# Shaping a small helical binder for a polysaccharide deacetylase

The surface this binder covers is formed mainly by two helical stretches, one near each end of the target's chain, with nonpolar side chains bordered by arginines. The target is a polysaccharide deacetylase family protein from Actinomycetota, possibly just one domain of it, and the binder is a three-helix miniprotein of 63 residues.

Target sequence: MAGNNRTDRPGQPSPGSTAGLTAVNSRTFIKRLAVAADYVAHPPSGVVVLIYHRVGGGSASEVDLDPGAFDAQLSHLAEHHRVLSLDDAIDALAIGSPIDGVVLTVDDGTADFADVVVPALSRHNLPATLYAATRFIDEGIEFPWGAPPISWSALRDCVATGLITVGSHTHSHWLMDRLDASVIDGDLDRSIDLIGEHVGHSPAHFAYPKALPGSAEAEIAVRQRFRSAALAASRVNRPGHTDLHRLWRTPVQRSDTPEFFAAKARGGLRFEGELRSLAGRVKYRGMSK

Starting binder sequence: MTREEKKAYYYQKFKDYVRDEKGKDVDNKDALDYMLDVIFEIMDDDDDEDFVIEVFEIIAKNL

The predicted pose of the binder on its target:
């Protein structure tokens, strides 16, 4: 894929002063460098899995999107990409079949999933997977960041559209890297049981809390229970090269411009995290002198 | 060194690194040129070769 044509050329001049970076200039630099890096190192073909969380929650959080921006993103995906269900993508990846497309995933299970997300998906006729953190849904309690949970009744209505698959995001939403094996087993089994009871189907797919890998015990427990398990890494899942229990997912952020979202949907902007980390180390080095 | 001399220097270092580590030729000179322009804007005093090499390593690891 030759992504280097005139319409793709980066080209904005530098700011008028480079005598020091402000926080705004640093973020702009990192994003510009990540875009340039995509043209140098083109993303491979395969399956891009996107992570969403909230839409229309009214906060300034990077995981709480404006509804209008979300709708525009769905419109972009519908026009320019093949949007796959997670099951279809996993089926193709499992047999190494060539496939190129985008999968939509949503973590947690906040009320806006039913109130905002699914209506938008329905307008565009796009499938998605919700990874549900079942404790908050079942107990009817807010998530620690103040977001209200979806009800089981509303989640059943979402599934009834034919567009939504429900996966597990654990029961308690604990990090999986330090828990005893028996605690892991109990928490996963509770999540599976509740989804089966209230949705009518046991979940086949799992996503780790915070998109972080778990302990070796957690990975064993997850591989034993689920057909797939998802992390974050802003990478394309390639047929023949994908561990279905270590799926890569790319976060969608409030600060994503339409250009940066489009790059993510193509499997790009994948260097932003590493470049941001490097820039932080350089800044710290300069301060210690 | 002039800016053009620095670009030529780093352009060659990146090409050699990619060839040695990945067995590939860099074939998008315009993108690399733009990337170096962005890097130099950030480096203000332009003598932080370690920063440039770390950027190269990040990019090349994923080629």
């Amino acid at each position: 894929m030759a992504g280097n044509n005139r319409t793709d050329r980066p080209g904005q001049p530098s700011p008028g002063s480079t005598a020091g970076l402000t926080a705004v200039n640093s973020r702009t630099f990192i994003k510009r460098l990540a875009v340039a890096a995509d043209y140098v190192a083109h993303p491979p073909s395969g399956v891009v899995v996107l992570i969403y969380h909230r839409v229309g929650g009214g906060s300034a959080s990077e995981v709480d999107l404006d509804p209008g921006a979300f709708d525009a993103q769905l419109s972009h995906l519908a026009e320019h990409h093949r949007v796959l269900s997670l099951d279809d993508a996993i089926d193709a990846l499992a047999i190494g079949s060539p496939i190129d497309g985008v999968v939509l995933t949503v973590d947690d299970g906040t009320a806006d999933f039913a109130d905002v997300v699914v209506p938008a998906l329905s307008r565009h006729n796009l499938p998605a997977t919700l990874y549900a953190a079942t404790r908050f849904i079942d107990e009817g309690i807010e998530f620690p960041w103040g977001a209200p949970p979806i009800s089981w009744s509303a989640l059943r209505d979402c599934v009834a559209t034919g567009l939504i698959t429900v996966g597990s995001h654990t029961h308690s939403h604990w990090l999986m890297d330090r828990l005893d094996a028996s605690v892991i087993d109990g928490d996963l089994d509770r999540s599976i049981d509740l989804i089966g009871e209230h949705v009518g189907h046991s979940p086949a797919h799992f996503a780790y809390p915070k998109a972080l890998p778990g302990s070796a015990e957690a990975e064993i427990a997850v591989r034993q229970r689920f057909r797939s398990a998802a992390l974050a890494a802003s990478r394309v899942n390639r047929p023949g090269h994908t561990d279905l229990h270590r799926l890569w997912r790319t976060p969608v952020q409030r600060s994503d411009t339409p250009e940066f979202f489009a790059a993510k949907a193509r499997g790009g902007l994948r260097f932003e995290g590493e470049l941001r980390s490097l820039a932080g180390r350089v800044k710290y080095r300069g301060m210690s002198k | 060194m002039t800016r053009e001399e620095k670009k030529a220097y780093y352009y060659q270092k990146f090409k050699d690194y990619v060839r040695d580590e990945k067995g590939k030729d860099v074939d998008n000179k315009d993108a690399l040129d733009y990337m170096l322009d962005v890097i130099f804007e950030i480096m203000d005093d332009d003598d932080d070769e370690d920063f440039v090499i770390e950027v190269f390593e990040i990019i090349a690891k994923n080629l």

At the outset, the binder's second helix lies mostly along the target stretch from F29 to V40. Its third helix bridges that stretch and the one from F271 to R285. Every structure and binding effect described here comes from computation, not from measurement.

Each mutant is made from, and compared with, the best design so far, called the template. Substitutions always refer to the binder.

## 1. D50E+N62G

Q: What happens when D50E+N62G lengthens an acidic side chain early in the third helix and removes a side chain at its end?

A: The mutant is expected to be a stronger binder, and it becomes the template. D50 has no steady partner, whereas the longer E50 reaches target R285 and forms a salt bridge. N62 rests against target F271, while G62 makes a backbone hydrogen bond to target R270, perhaps helped by glycine's flexibility. Binder I58 also gains target L275, and binder V55 loses target L33. Since the substitutions arrive together, neither can claim the gain alone.

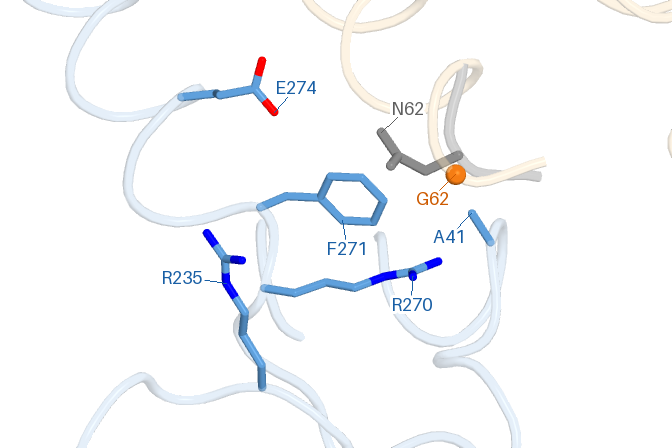
N62G near target R270, F271 and E274, with the old side chain in gray, the new residue in orange and target residues in blue. Throughout, dashed lines are the polar contacts of just the one model drawn; some don't hold up in repeat predictions, and the text doesn't count them.

## 2. N28D+Y34F+D47I

Q: How does N28D+Y34F+D47I fare, with two loop changes and a hydroxyl removed from the second helix?

A: Predicted binding is about the same, so the template stays. N28 donates a hydrogen bond to the backbone of target Y39, but D28, which lacks the amide, only grazes that residue. F34 keeps the contact with target A36 and adds Y39. Position 47 has no lasting contact either way. The binder shifts on the target, and the gains and losses may cancel.

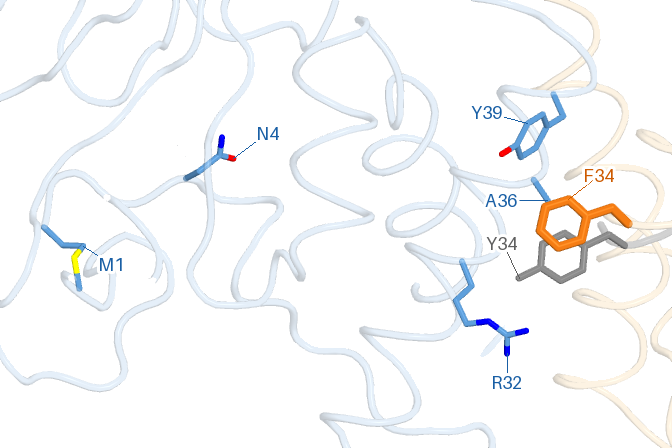
Y34F, shown with target R32, A36 and Y39.

## 3. I42E

Q: What does I42E do by placing an acid late in the second helix?

A: This mutant is expected to be a much weaker binder and is dropped. I42 nestles against target F29 and L33, whereas with E42 no reliable bound arrangement emerges. The likely reason is that a carboxylate gives up favorable contact with water and gets little in return from these nonpolar neighbors.

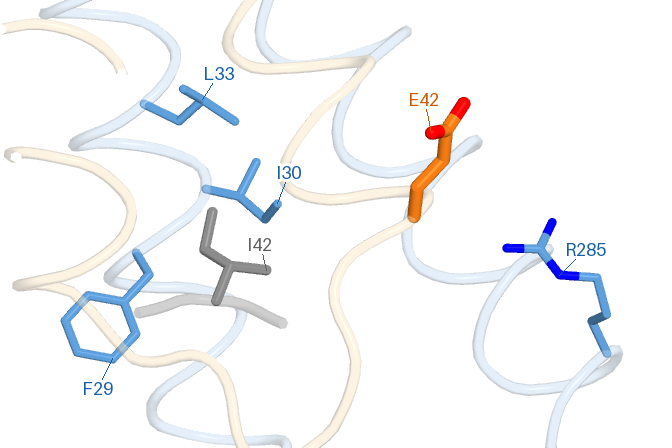
I42E laid onto the template's pose, near target F29, I30 and L33.

## 4. I42E+I59V

Q: Does the picture change in I42E+I59V, which also shortens a side chain in the third helix?

A: Much weaker binding is again predicted, and the template is retained. There, I42 covers target F29 and L33, and I59 touches target A37, V40 and F271. The mutant cannot be placed with confidence. Because I42E has this effect alone, the result says little about valine at 59.

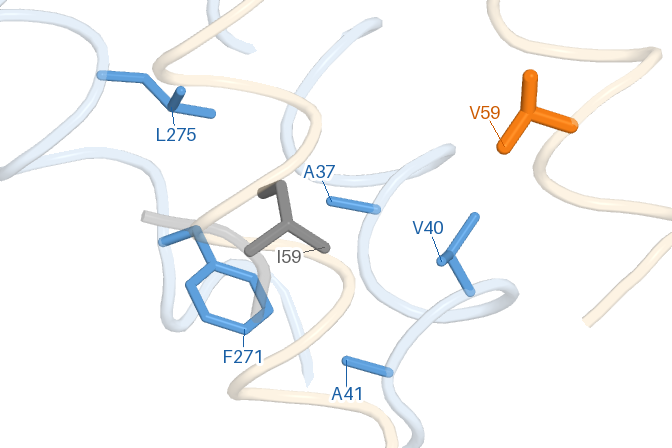
I59V laid onto the template's pose, among target A37, V40, A41, F271 and L275.

## 5. G62M

Q: What follows when G62M puts a long, nonpolar side chain at the end of the third helix?

A: A far weaker binder is expected, so glycine stays. M62 leans on target F271, as the original asparagine does, and the backbone hydrogen bond to target R270 disappears. Binder M35 also loses target L33. This end of the helix seems better served by a close backbone approach than by a side chain against F271.

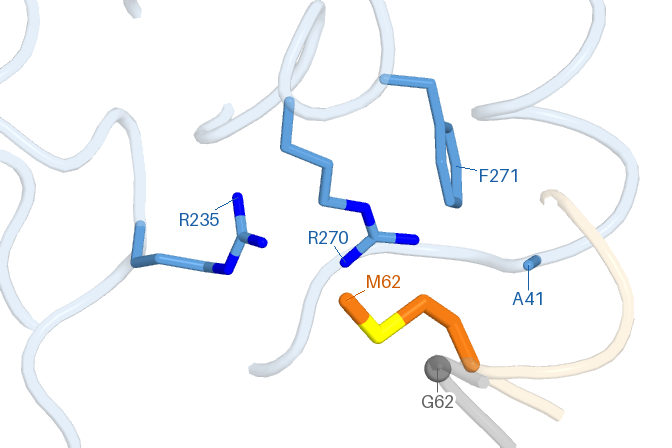
G62M, shown with target A41, R235, R270 and F271.

## 6. D48Y

Q: How does D48Y, an aromatic ring in place of an acid in the loop before the third helix, affect the design?

A: The mutant is expected to bind about as well as the template and is not adopted. D48 forms a salt bridge with target R285, while Y48 finds no steady partner. The binder repositions, bringing its I42 to target L21 and its F51 to target F29 and L33, while its I59 leaves target F271. The new packing may offset the loss, or the bridge may simply matter little.

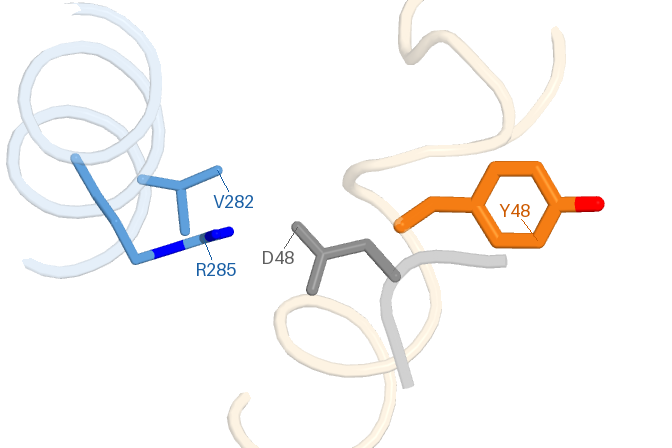
D48Y beside target V282 and R285.

## 7. E54N

Q: What is the effect of E54N, which puts a shorter, neutral side chain midway along the third helix?

A: No real change in binding is predicted, and E54 remains. The glutamate lies against target L278 and pairs with target R281 and R285. N54 keeps the L278 contact but forms neither salt bridge, and the pose moves. Exposed charge pairs often contribute little, because water competes for both partners, and that may apply here.

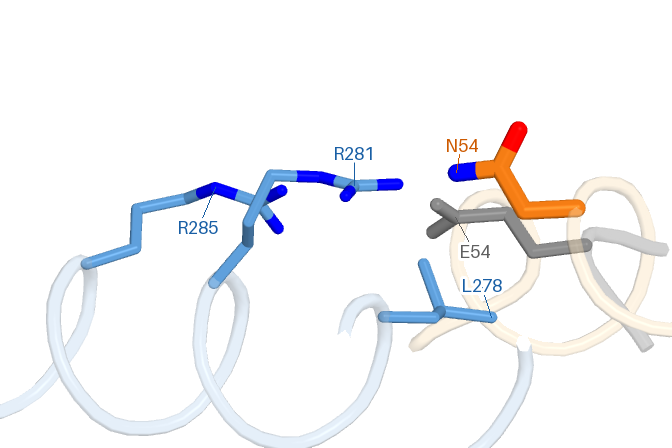
E54N with target L278, R281 and R285.

## 8. D30L

Q: What comes of D30L, a nonpolar replacement near the start of the second helix?

A: The computed binding is essentially unchanged, as is the template. Neither D30 nor L30 holds a contact with the target, so the leucine has no surface to cover there. Elsewhere, target L33 merely trades binder M35 for binder V55.

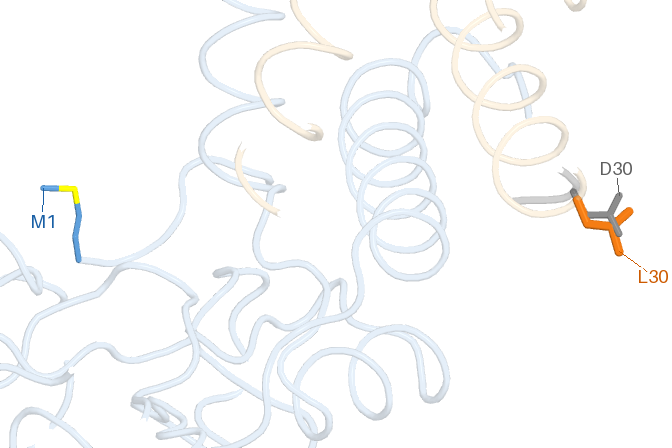
D30L, shown with target M1.

## 9. D37Y

Q: And what of D37Y, which replaces an aspartate in the middle of the same helix?

A: The result is expected to be a much weaker binder, and it is set aside. D37 has no steady target contact, yet the tyrosine mutant has no dependable bound pose. The contacts do not explain this, though they do show that a position without a partner is not necessarily free to change.

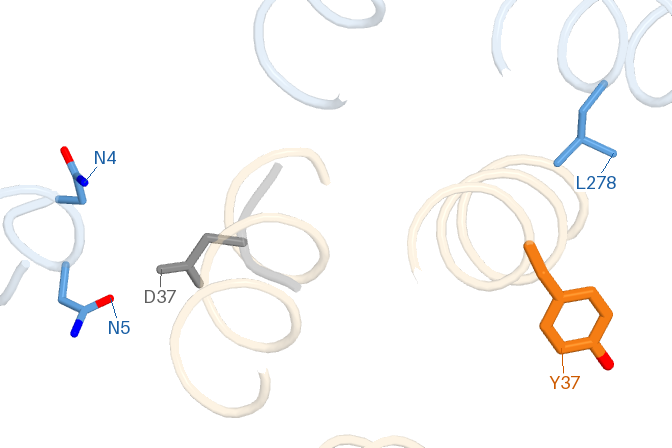
D37Y laid onto the template's pose, with target N4, N5 and L278.

## 10. I59F

Q: How does the third helix respond to the larger ring of I59F?

A: The prediction is for a weaker binder, so the template stands. I59 touches target A37, V40 and F271. F59 leaves F271 and spreads across target L33, A36, A37, V40 and L275. The binder shifts, and despite some new contacts, its M35 loses target L33 and A36, and its N28 loses the hydrogen bond to target Y39. The ring probably takes up too much room and displaces its neighbors, so touching more residues need not mean fitting better.

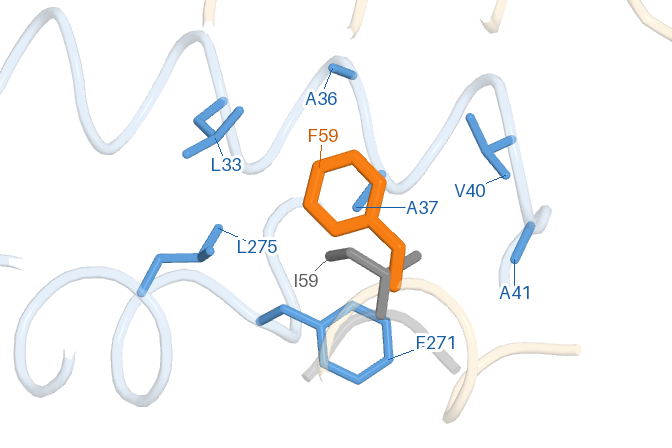
I59F among target L33, A36, A37, V40, F271 and L275.

## 11. E41K

Q: What happens when E41K reverses a charge on the second helix?

A: Binding is expected to stay about level, and the substitution is not kept. E41 forms a salt bridge with target R32, whereas K41 makes no lasting contact. The flexible lysine can presumably turn toward water, and the bridge appears dispensable.

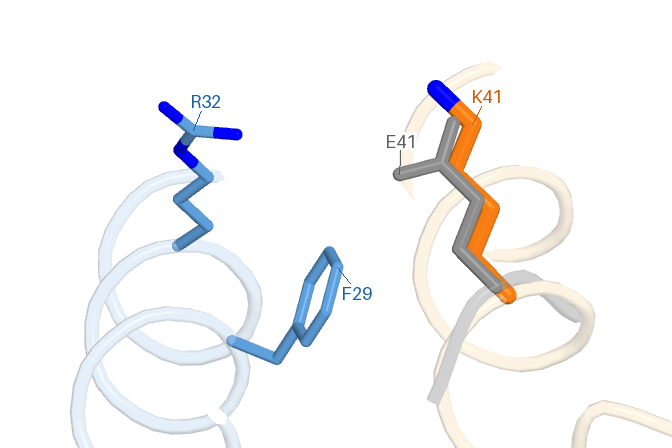
E41K near target F29 and R32.

## 12. A31G+F51Y

Q: How does A31G+F51Y do, removing a methyl group from the second helix and adding a hydroxyl to the third?

A: It is expected to be neither a stronger nor a weaker binder, and the template holds. A31 sits against target Y39 and V40, but G31 only brushes that area. Y51 preserves the phenylalanine's contacts with target L278 and V282. As the pose adjusts, binder Y34 gains target Y39 and binder V55 gains target L33, possibly making up for the missing methyl.

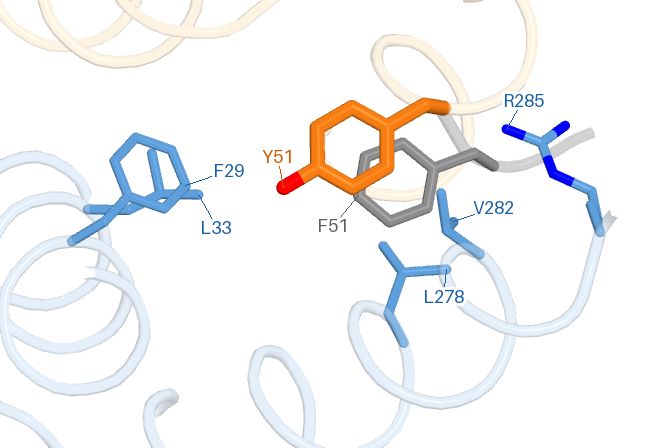
F51Y, shown with target F29, L33, L278, V282 and R285.

## 13. I59V

Q: What does I59V do on its own?

A: This mutant is expected to be a stronger binder and takes over as the template. V59 keeps target A37 and V40 but no longer reaches F271. Binder V55 gains target L33 as binder M35 loses it, an exchange that also occurs in mutant 8 without benefit. Taken with I59F, the result suggests a tight site where a smaller side chain settles more easily. In mutant 4, I42E apparently masks this advantage.

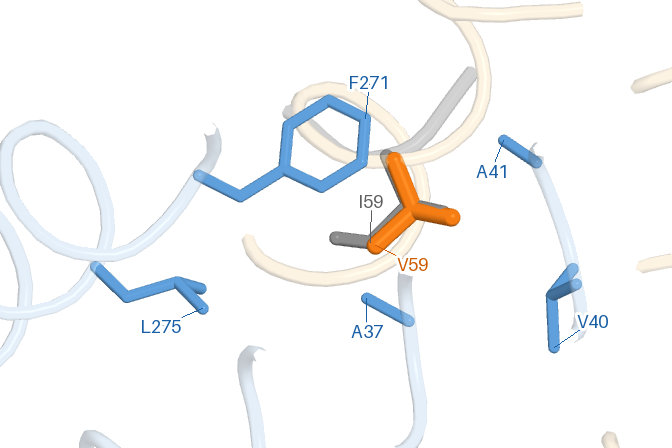
I59V with target A37, V40, A41, F271 and L275.

## 14. I42E+M43V

Q: With valine now at 59, how does I42E+M43V, a change to adjacent residues of the second helix, perform?

A: Predicted binding falls sharply, and neither substitution is carried forward. I42 packs against target F29 and L33, M43 has no steady contact, and the mutant yields no trustworthy pose. Every mutant containing E42 behaves this way, so the acid is the likely cause and M43V cannot be judged separately.

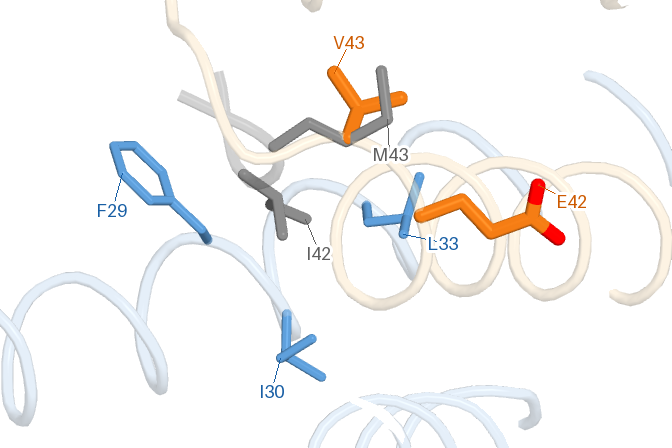
I42E+M43V laid onto the template's pose, near target F29, I30 and L33.

## 15. L32V+I53M+E57K

Q: What results from L32V+I53M+E57K, with one substitution in the second helix and two in the third?

A: A stronger binder is expected, and this mutant becomes the template. V32 touches target V40 just as L32 does, while positions 53 and 57 have no steady target contact before or after. Binder N28 loses its hydrogen bond to target Y39, and binder E54 loses its salt bridges to target R281 and R285. These contacts do not account for the improvement, and no single substitution can be credited.

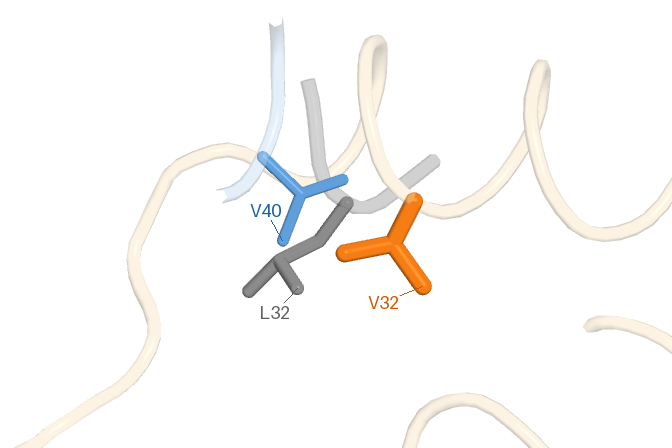
L32V beside target V40.

## What this target wants from a binder

Mutant 15 is the best design overall and carries L32V+D50E+I53M+E57K+I59V+N62G. It is expected to be a much stronger binder than the starting design, and its interface is modelled with confidence.

Final binder sequence: MTREEKKAYYYQKFKDYVRDEKGKDVDNKDAVDYMLDVIFEIMDDDDDEEFVMEVFKIVAKGL

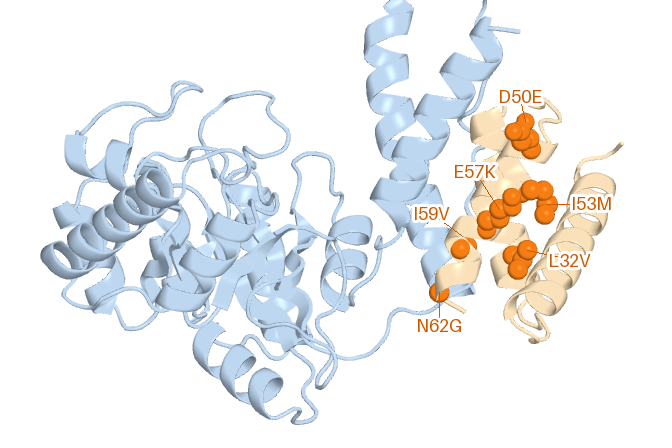
The whole final complex, with the target in pale blue, the binder in pale orange and the side chains that differ from the start as orange spheres.

The predictions favor a nonpolar face that fits closely. Binder I42 covers target F29 and L33, while binder F14, A31, V32, M35 and V59 gather around target V40. Binder V38, I39 and V55 also meet target L33, and binder F51, V55 and I58 line the target helix from F271 to V282. Several of these positions are never varied, so their roles rest on contacts alone.

Among the residues tried on the binder, the predictions prefer isoleucine at 42, a compact valine at 59 and glycine at 62. Salt bridges border the final interface, linking binder E41, E50 and K61 to target R32, R285 and E274 respectively, but those removed at binder positions 41, 48 and 54 each seem expendable. The changes to avoid are an acid at 42, a bulky ring at 59, methionine at 62 and, for reasons the contacts leave open, tyrosine at 37.